Engineer: The target is a carrot reverse transcriptase zinc-binding domain-containing protein, or possibly one domain of it: MPKCAFFFWLAIKNRLLTKDKMRLFEMQVDPRCVLCNGGLESSHHLFSNCPFFAALRAESPVQFNADWDLCRTGAFFIGNTSRIKKRIGGLFIAVAIYHTWKERNFRIHNVGKHNSPSRVLLRVKEMVRERLFSCNSFKRMAANHPGIIPLLY

The starting minibinder is: DELDEFVKNQVEKILGDGGDNREAIRIILEALKAEGLLDLSDEEIDKMAEEIAKEDPDAVKEMLKFFDFIQ

A model of the two together, with the target as the first chain:
Amino acid sequence: MPKCAFFFWLAIKNRLLTKDKMRLFEMQVDPRCVLCNGGLESSHHLFSNCPFFAALRAESPVQFNADWDLCRTGAFFIGNTSRIKKRIGGLFIAVAIYHTWKERNFRIHNVGKHNSPSRVLLRVKEMVRERLFSCNSFKRMAANHPGIIPLLY
Amino acid sequence: DELDEFVKNQVEKILGDGGDNREAIRIILEALKAEGLLDLSDEEIDKMAEEIAKEDPDAVKEMLKFFDFIQ
């Protein structure tokens, strides 16, 4: 999935044009986060503190660092996480970031139309499953690790 | 997914021919724009591609490595 990987790279490098950056360039935008309306939009808010993204992160099969600035350094996972769980977790967070940003754009361009965090989570999990189940190396690894497949549902 | 594969192949061809990193980045950014991920004009895409190429000369290689790592 080049698009998710390329987008994930932009997010990690802090190159998404979030509203805080738009305001630094003196663009006139409403600075509020459209996903939660409880905070101001920045990359840190979207991927650390935003309740919308936090709800997706909470359903991850692996435990992520809640601080996006630490994640951007490569410190994504809390504790000892097995290699197969790191593979699942890396894909999950990349797909979650992708779908969070798509929903943010959807709401900006479709005022009053929202997909719930639960609906977006279903799309995230489906996309993760589609990628992993198309991969023979994952299927072989999962066959040797009981309980891995239920984590994807 | 057809668009994703097309973009990856174009980027790899540009790198293989000793091509301009800025052009490869621009192709990637245009593909993201077509997906609705970037709300930028073509001029803003060109400027962003130039900035990334200058500030992060390994950007395209890193983007492709992220693809391999996630997959």

How does it sit?

Analyst: Every structure and binding effect here is computed, not measured. The binder's four helices lie against a largely helical site. Its helices 2 to 4 surround target Phe6, Phe7, Trp9 and Leu10, with acidic side chains pairing with target Lys3, Lys13 and Arg15. The loop after helix 2 reaches target Trp101. This design is our reference until a mutant outperforms it.

Engineer: What about tyrosine in place of Leu37, with glutamate in place of Asp56?

Analyst: Predicted affinity decreases sharply, and no reliable pose emerges. Leu37 nestles among target Phe7, Tyr98, Trp101 and Lys102, while Asp56 pairs with target Lys13. Tyrosine may be too bulky or glutamate too long, but the effects can't be separated.

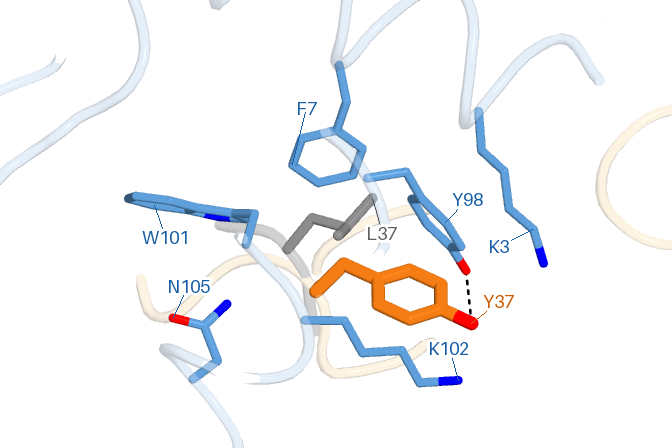
Tyrosine in place of Leu37 near target Phe7, Tyr98 and Trp101, with the old side chain gray, the new orange and the target blue. Each close-up shows one of several predicted models, with close polar atoms joined by dashes; the text counts only contacts that most of the models share.

Engineer: Serine in place of Asp1, and glutamine in place of Leu32?

Analyst: A large predicted loss, with the binder's placement uncertain. Asp1 has no steady contact, whereas Leu32 lies against target Lys3, Phe6 and Phe7. A polar amide on that greasy patch is the likelier cause, though it isn't tested alone.

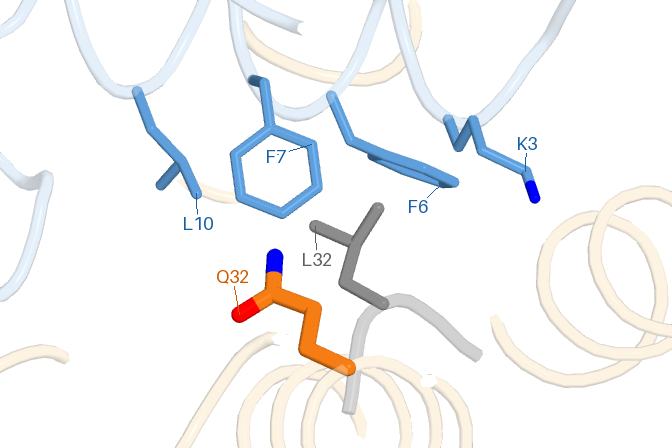
Glutamine in place of Leu32, beside target Lys3, Phe6 and Phe7.

Engineer: Alanine in place of Glu62, plus lysine in place of Phe66?

Analyst: This mutant underperforms badly in silico and has no dependable pose. Glu62 hydrogen-bonds to target Trp9 and pairs with Lys13, which alanine's side chain cannot do. Lysine also puts a charge where Phe66 meets target Phe8 and Trp9. Either could be costly.

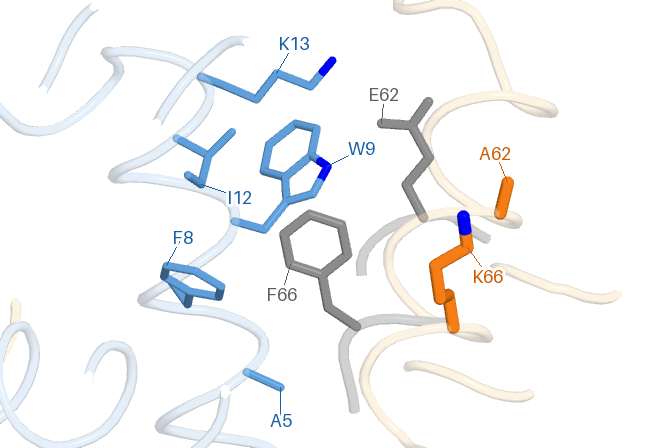
Alanine in place of Glu62 and lysine in place of Phe66, overlaid on the earlier pose near target Phe8, Trp9 and Lys13.

Engineer: Valine in place of Ile28?

Analyst: That is expected to hurt. The shorter valine still touches target Phe6. Elsewhere, binder Phe66 gains target Ile12 and binder Asp56 stops resting on target Trp9, but these shifts don't clearly explain the loss.

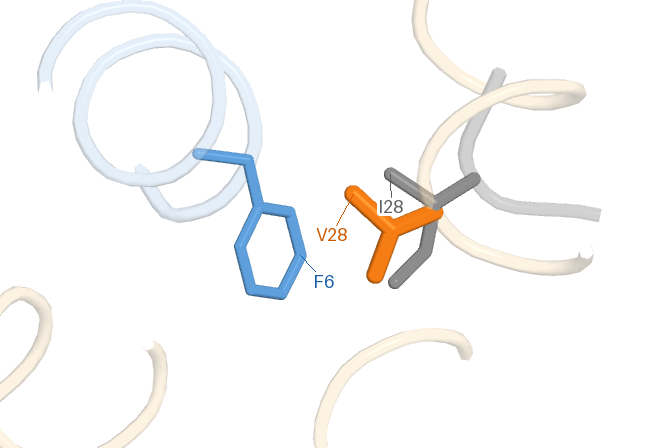
Valine in place of Ile28, beside target Phe6.

Engineer: Lysine in place of Gly36?

Analyst: Predicted affinity decreases. The backbone hydrogen bond to target Asn105 survives, so the contacts offer no reason. Perhaps this loop needs a bend that glycine adopts more easily.

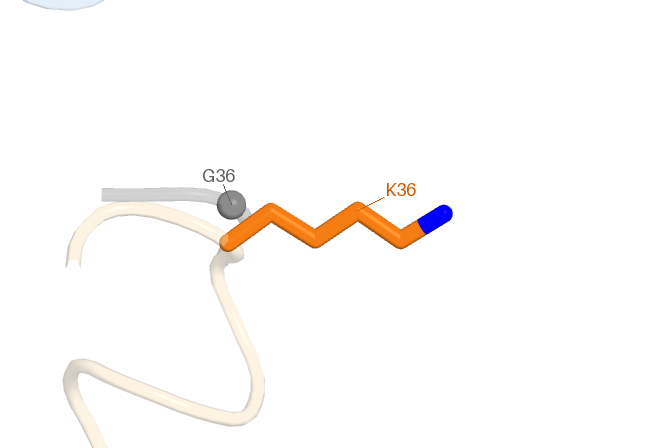
Lysine in place of Gly36, with no target residue near enough to draw.

Engineer: Methionine in place of Asp56?

Analyst: The predicted loss is large, and no trustworthy pose remains. Aspartate rests on target Trp9 and forms a salt bridge with Lys13, which neutral methionine cannot. Since the glutamate-bearing mutant also underperforms, both charge and short reach may matter.

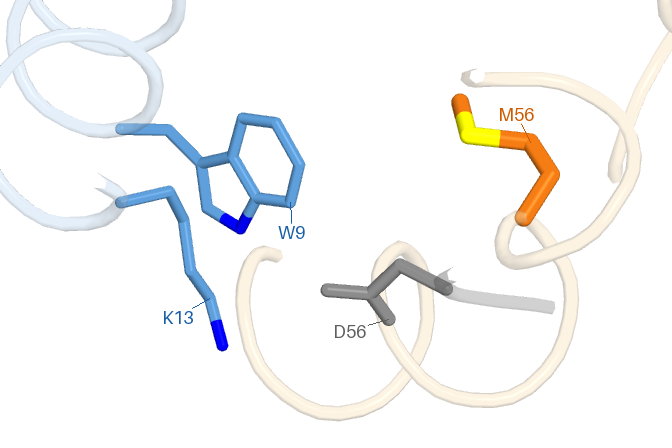
Methionine in place of Asp56, overlaid on the earlier pose near target Trp9 and Lys13.

Engineer: Leucine in place of Phe66, with phenylalanine in place of Ile70?

Analyst: This pair outperforms in silico and becomes the reference. Leu66 keeps the contacts with target Phe8 and Trp9. Ile70 touched target Ala5 and Leu91; Phe70 adds Phe8, Gly90 and Ala94, plus a backbone hydrogen bond to Arg131. The ring plausibly fills a hollow lined by small residues, though neither change can take sole credit.

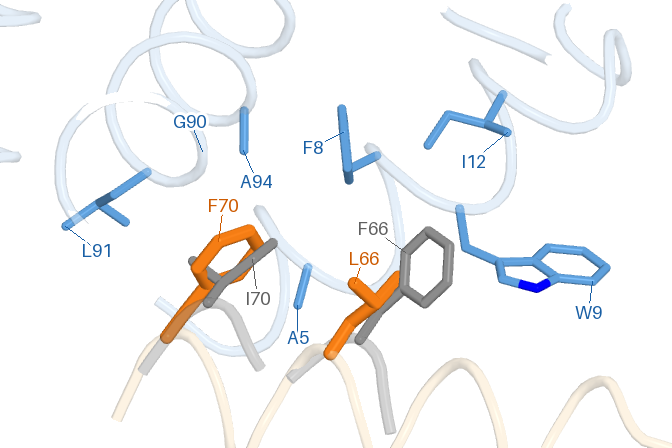
Leucine in place of Phe66 and phenylalanine in place of Ile70, among target Ala5, Phe8, Trp9, Leu91 and Ala94.

Engineer: Methionine in place of Leu32?

Analyst: Predicted affinity decreases steeply. Methionine keeps target Phe6 and Phe7 but trades Lys3 for Leu10. Farther off, binder Met48 leaves target Leu10 and Arg15, and Asp56 loses its salt bridge. Hydrophobicity alone seems insufficient: leucine's branched shape may seat the binder.

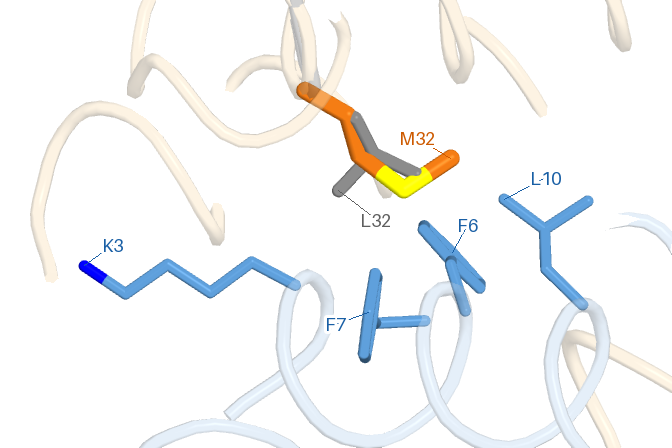
Methionine in place of Leu32, near target Lys3, Phe6, Phe7 and Leu10.

Engineer: Glycine in place of Ala59?

Analyst: It is expected to hurt considerably. A backbone hydrogen bond replaces the methyl group's packing against target Trp9. New contacts appear elsewhere, but binder Leu32 loses target Lys3, and Met48 loses target Leu10 and Arg15. Glycine may loosen helix 4 and shift the fit.

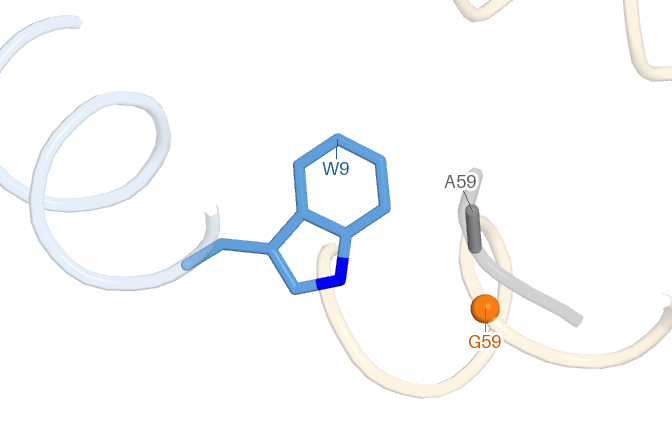
Glycine in place of Ala59, beside target Trp9.

Engineer: Aspartate in place of Leu32, and tryptophan in place of Met63?

Analyst: A heavy predicted loss, with no settled pose. Aspartate brings charge to target Phe6 and Phe7, and tryptophan may crowd the space where Met63 meets target Phe6 and Trp9. Either could be responsible.

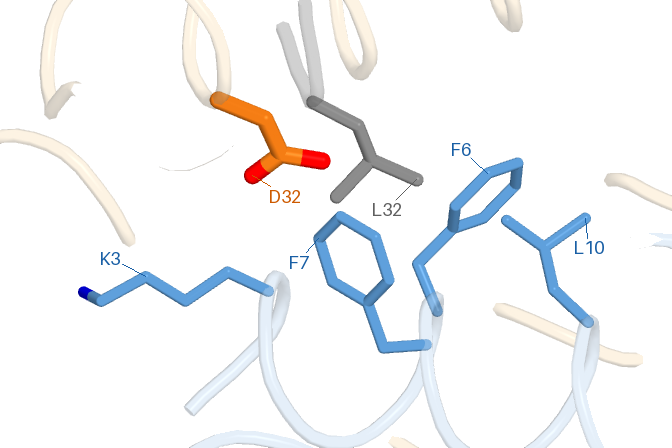
Aspartate in place of Leu32, near target Lys3, Phe6 and Phe7.

Engineer: Glutamate in place of Leu29, with serine in place of Leu66?

Analyst: The mutant underperforms by a wide margin in silico, and its pose is unreliable. Leu29 covers target Leu10, and Leu66 covers target Phe8 and Trp9. Both changes offer polar groups to nonpolar surfaces, which probably suits neither.

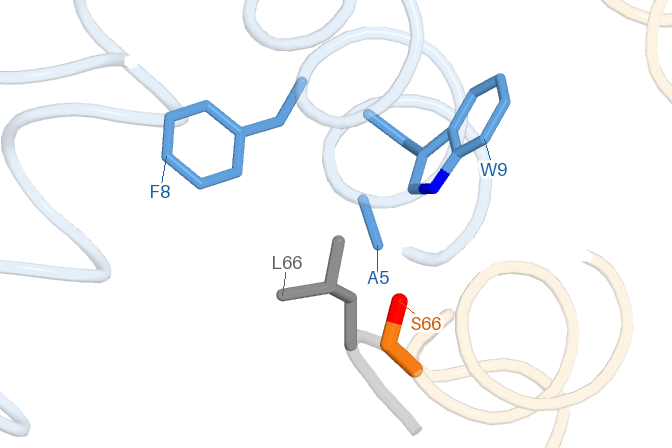
Serine in place of Leu66, overlaid on the earlier pose near target Phe8 and Trp9.

Engineer: Phenylalanine in place of Met48, and valine in place of Ile52?

Analyst: Predicted affinity decreases greatly, leaving the placement unresolved. Met48 lies along target Leu10 and Arg15, and Ile52 along target Trp9 and Arg15. A stiffer ring beside a shortened neighbor may spoil that fit.

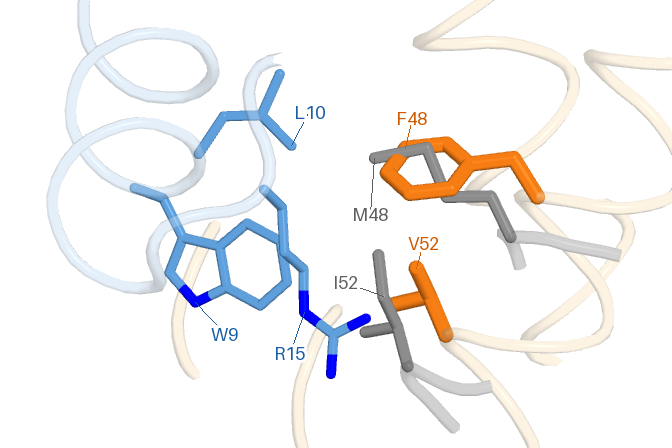
Phenylalanine in place of Met48 and valine in place of Ile52, near target Trp9, Leu10 and Arg15.

Engineer: Tyrosine in place of Asp39?

Analyst: Predicted affinity is essentially unchanged, so the reference stays. Aspartate only grazes target His109, while tyrosine rests on both it and Asn105. Binder Phe67 meanwhile loses target Phe6. Added contact at this edge brings no evident net benefit.

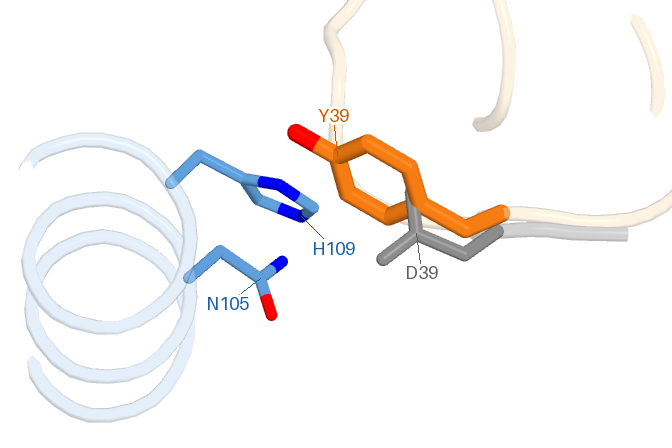
Tyrosine in place of Asp39, beside target Asn105 and His109.

Engineer: Methionine in place of Leu37, with glutamate in place of Leu38?

Analyst: Together they are expected to hurt substantially. Met37 retains leucine's contacts and adds a backbone hydrogen bond to target Asn105. Leu38 only brushed target Leu10; Glu38 also skims Phe7, Leu16 and Asn105. Charge in these mostly nonpolar surroundings may be costly, and binder Met48, Phe67 and Phe69 lose contacts too. Neither change is isolated.

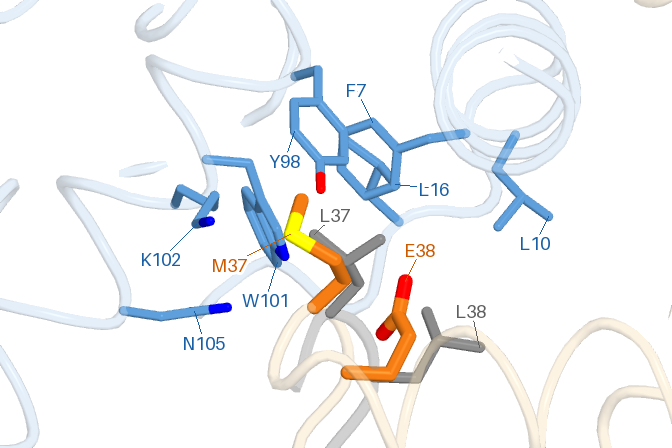
Methionine in place of Leu37 and glutamate in place of Leu38, near target Phe7, Leu10, Trp101 and Asn105.

Engineer: Asparagine in place of Asp4, and alanine in place of Leu29?

Analyst: The result is a large predicted loss without a credible pose. Asparagine lacks the charge that pairs Asp4 with target Lys3, and alanine probably falls short of target Leu10. Their shares are unknown.

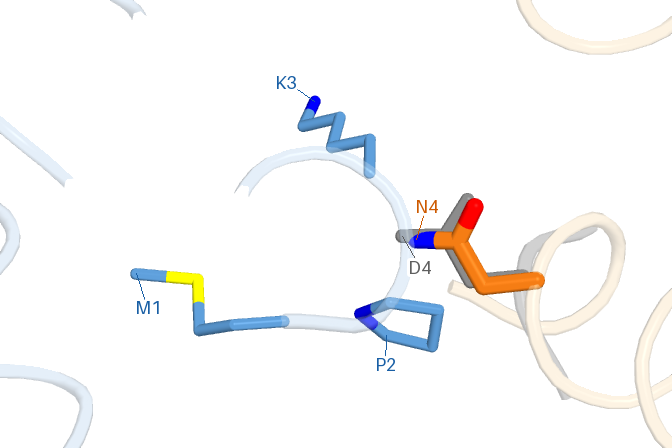
Asparagine in place of Asp4, near target Pro2 and Lys3.

Engineer: Tryptophan in place of Ile52, plus isoleucine in place of Glu55?

Analyst: This underperforms severely in silico, with no convincing placement. Tryptophan may not fit where Ile52 meets target Trp9 and Arg15, and isoleucine cannot keep Glu55's salt bridge to that arginine.

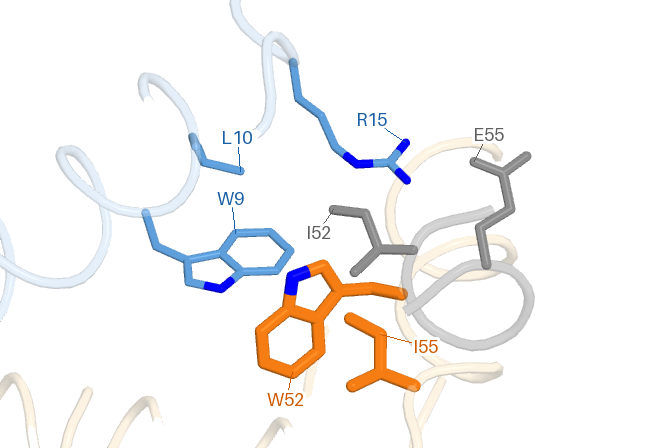
Tryptophan in place of Ile52 and isoleucine in place of Glu55, overlaid on the earlier pose near target Trp9 and Arg15.

Engineer: Alanine in place of Phe67?

Analyst: Predicted affinity increases, and this becomes the reference. Phenylalanine touched target Pro2 and Phe6; alanine keeps only Pro2. However, binder Asp4 gains a hydrogen bond to the backbone of target Lys3, and binder Lys8 reaches target Pro2. Removing the ring may let helix 1 settle closer.

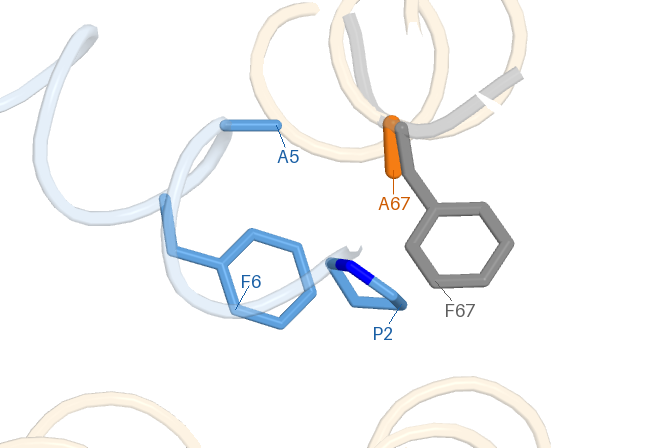
Alanine in place of Phe67, near target Pro2, Ala5 and Phe6.

Engineer: And valine in place of Ile28 on this reference?

Analyst: Predicted affinity holds about level, and the change isn't kept. Valine still touches target Phe6, while binder Met48 loses target Leu10. The earlier penalty apparently depends on the surrounding design.

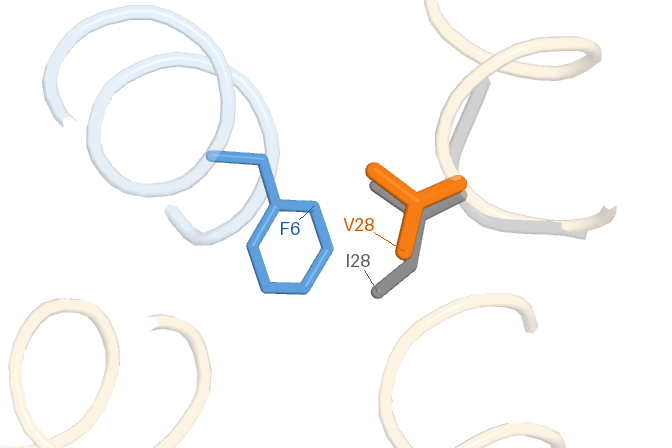
Valine in place of Ile28, next to target Phe6.

Engineer: Which design comes out best?

Analyst: The one with leucine in place of Phe66, alanine in place of Phe67 and phenylalanine in place of Ile70. It far outperforms the start in silico, with a confidently modelled interface: DELDEFVKNQVEKILGDGGDNREAIRIILEALKAEGLLDLSDEEIDKMAEEIAKEDPDAVKEMLKLADFFQ

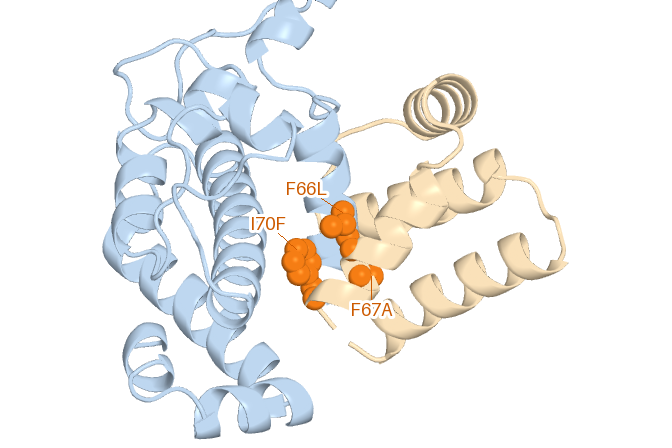
The final complex, target pale blue and binder pale orange, with side chains that differ from the start as orange spheres.

Engineer: So what does this target want from a binder?

Analyst: The predictions favor closely fitted nonpolar side chains over target Phe6 through Leu10. On the binder, that means leucine at 32 and alanine at 59, supported by Leu29, Leu37, Met48, Ile52 and Met63, though those were changed only in pairs. They favor leucine at 66 together with an aromatic ring at 70, and a small residue at 67.

Around that core, they favor keeping Gly36 in the loop and acids facing target Lys3, Lys13 and Arg15, with the clearest evidence for Asp56. Position 39 tolerates tyrosine, and valine at 28 is at best neutral. They argue against polar groups on the hydrophobic patch, removing salt bridges, and assuming that a bigger side chain or an extra contact will help.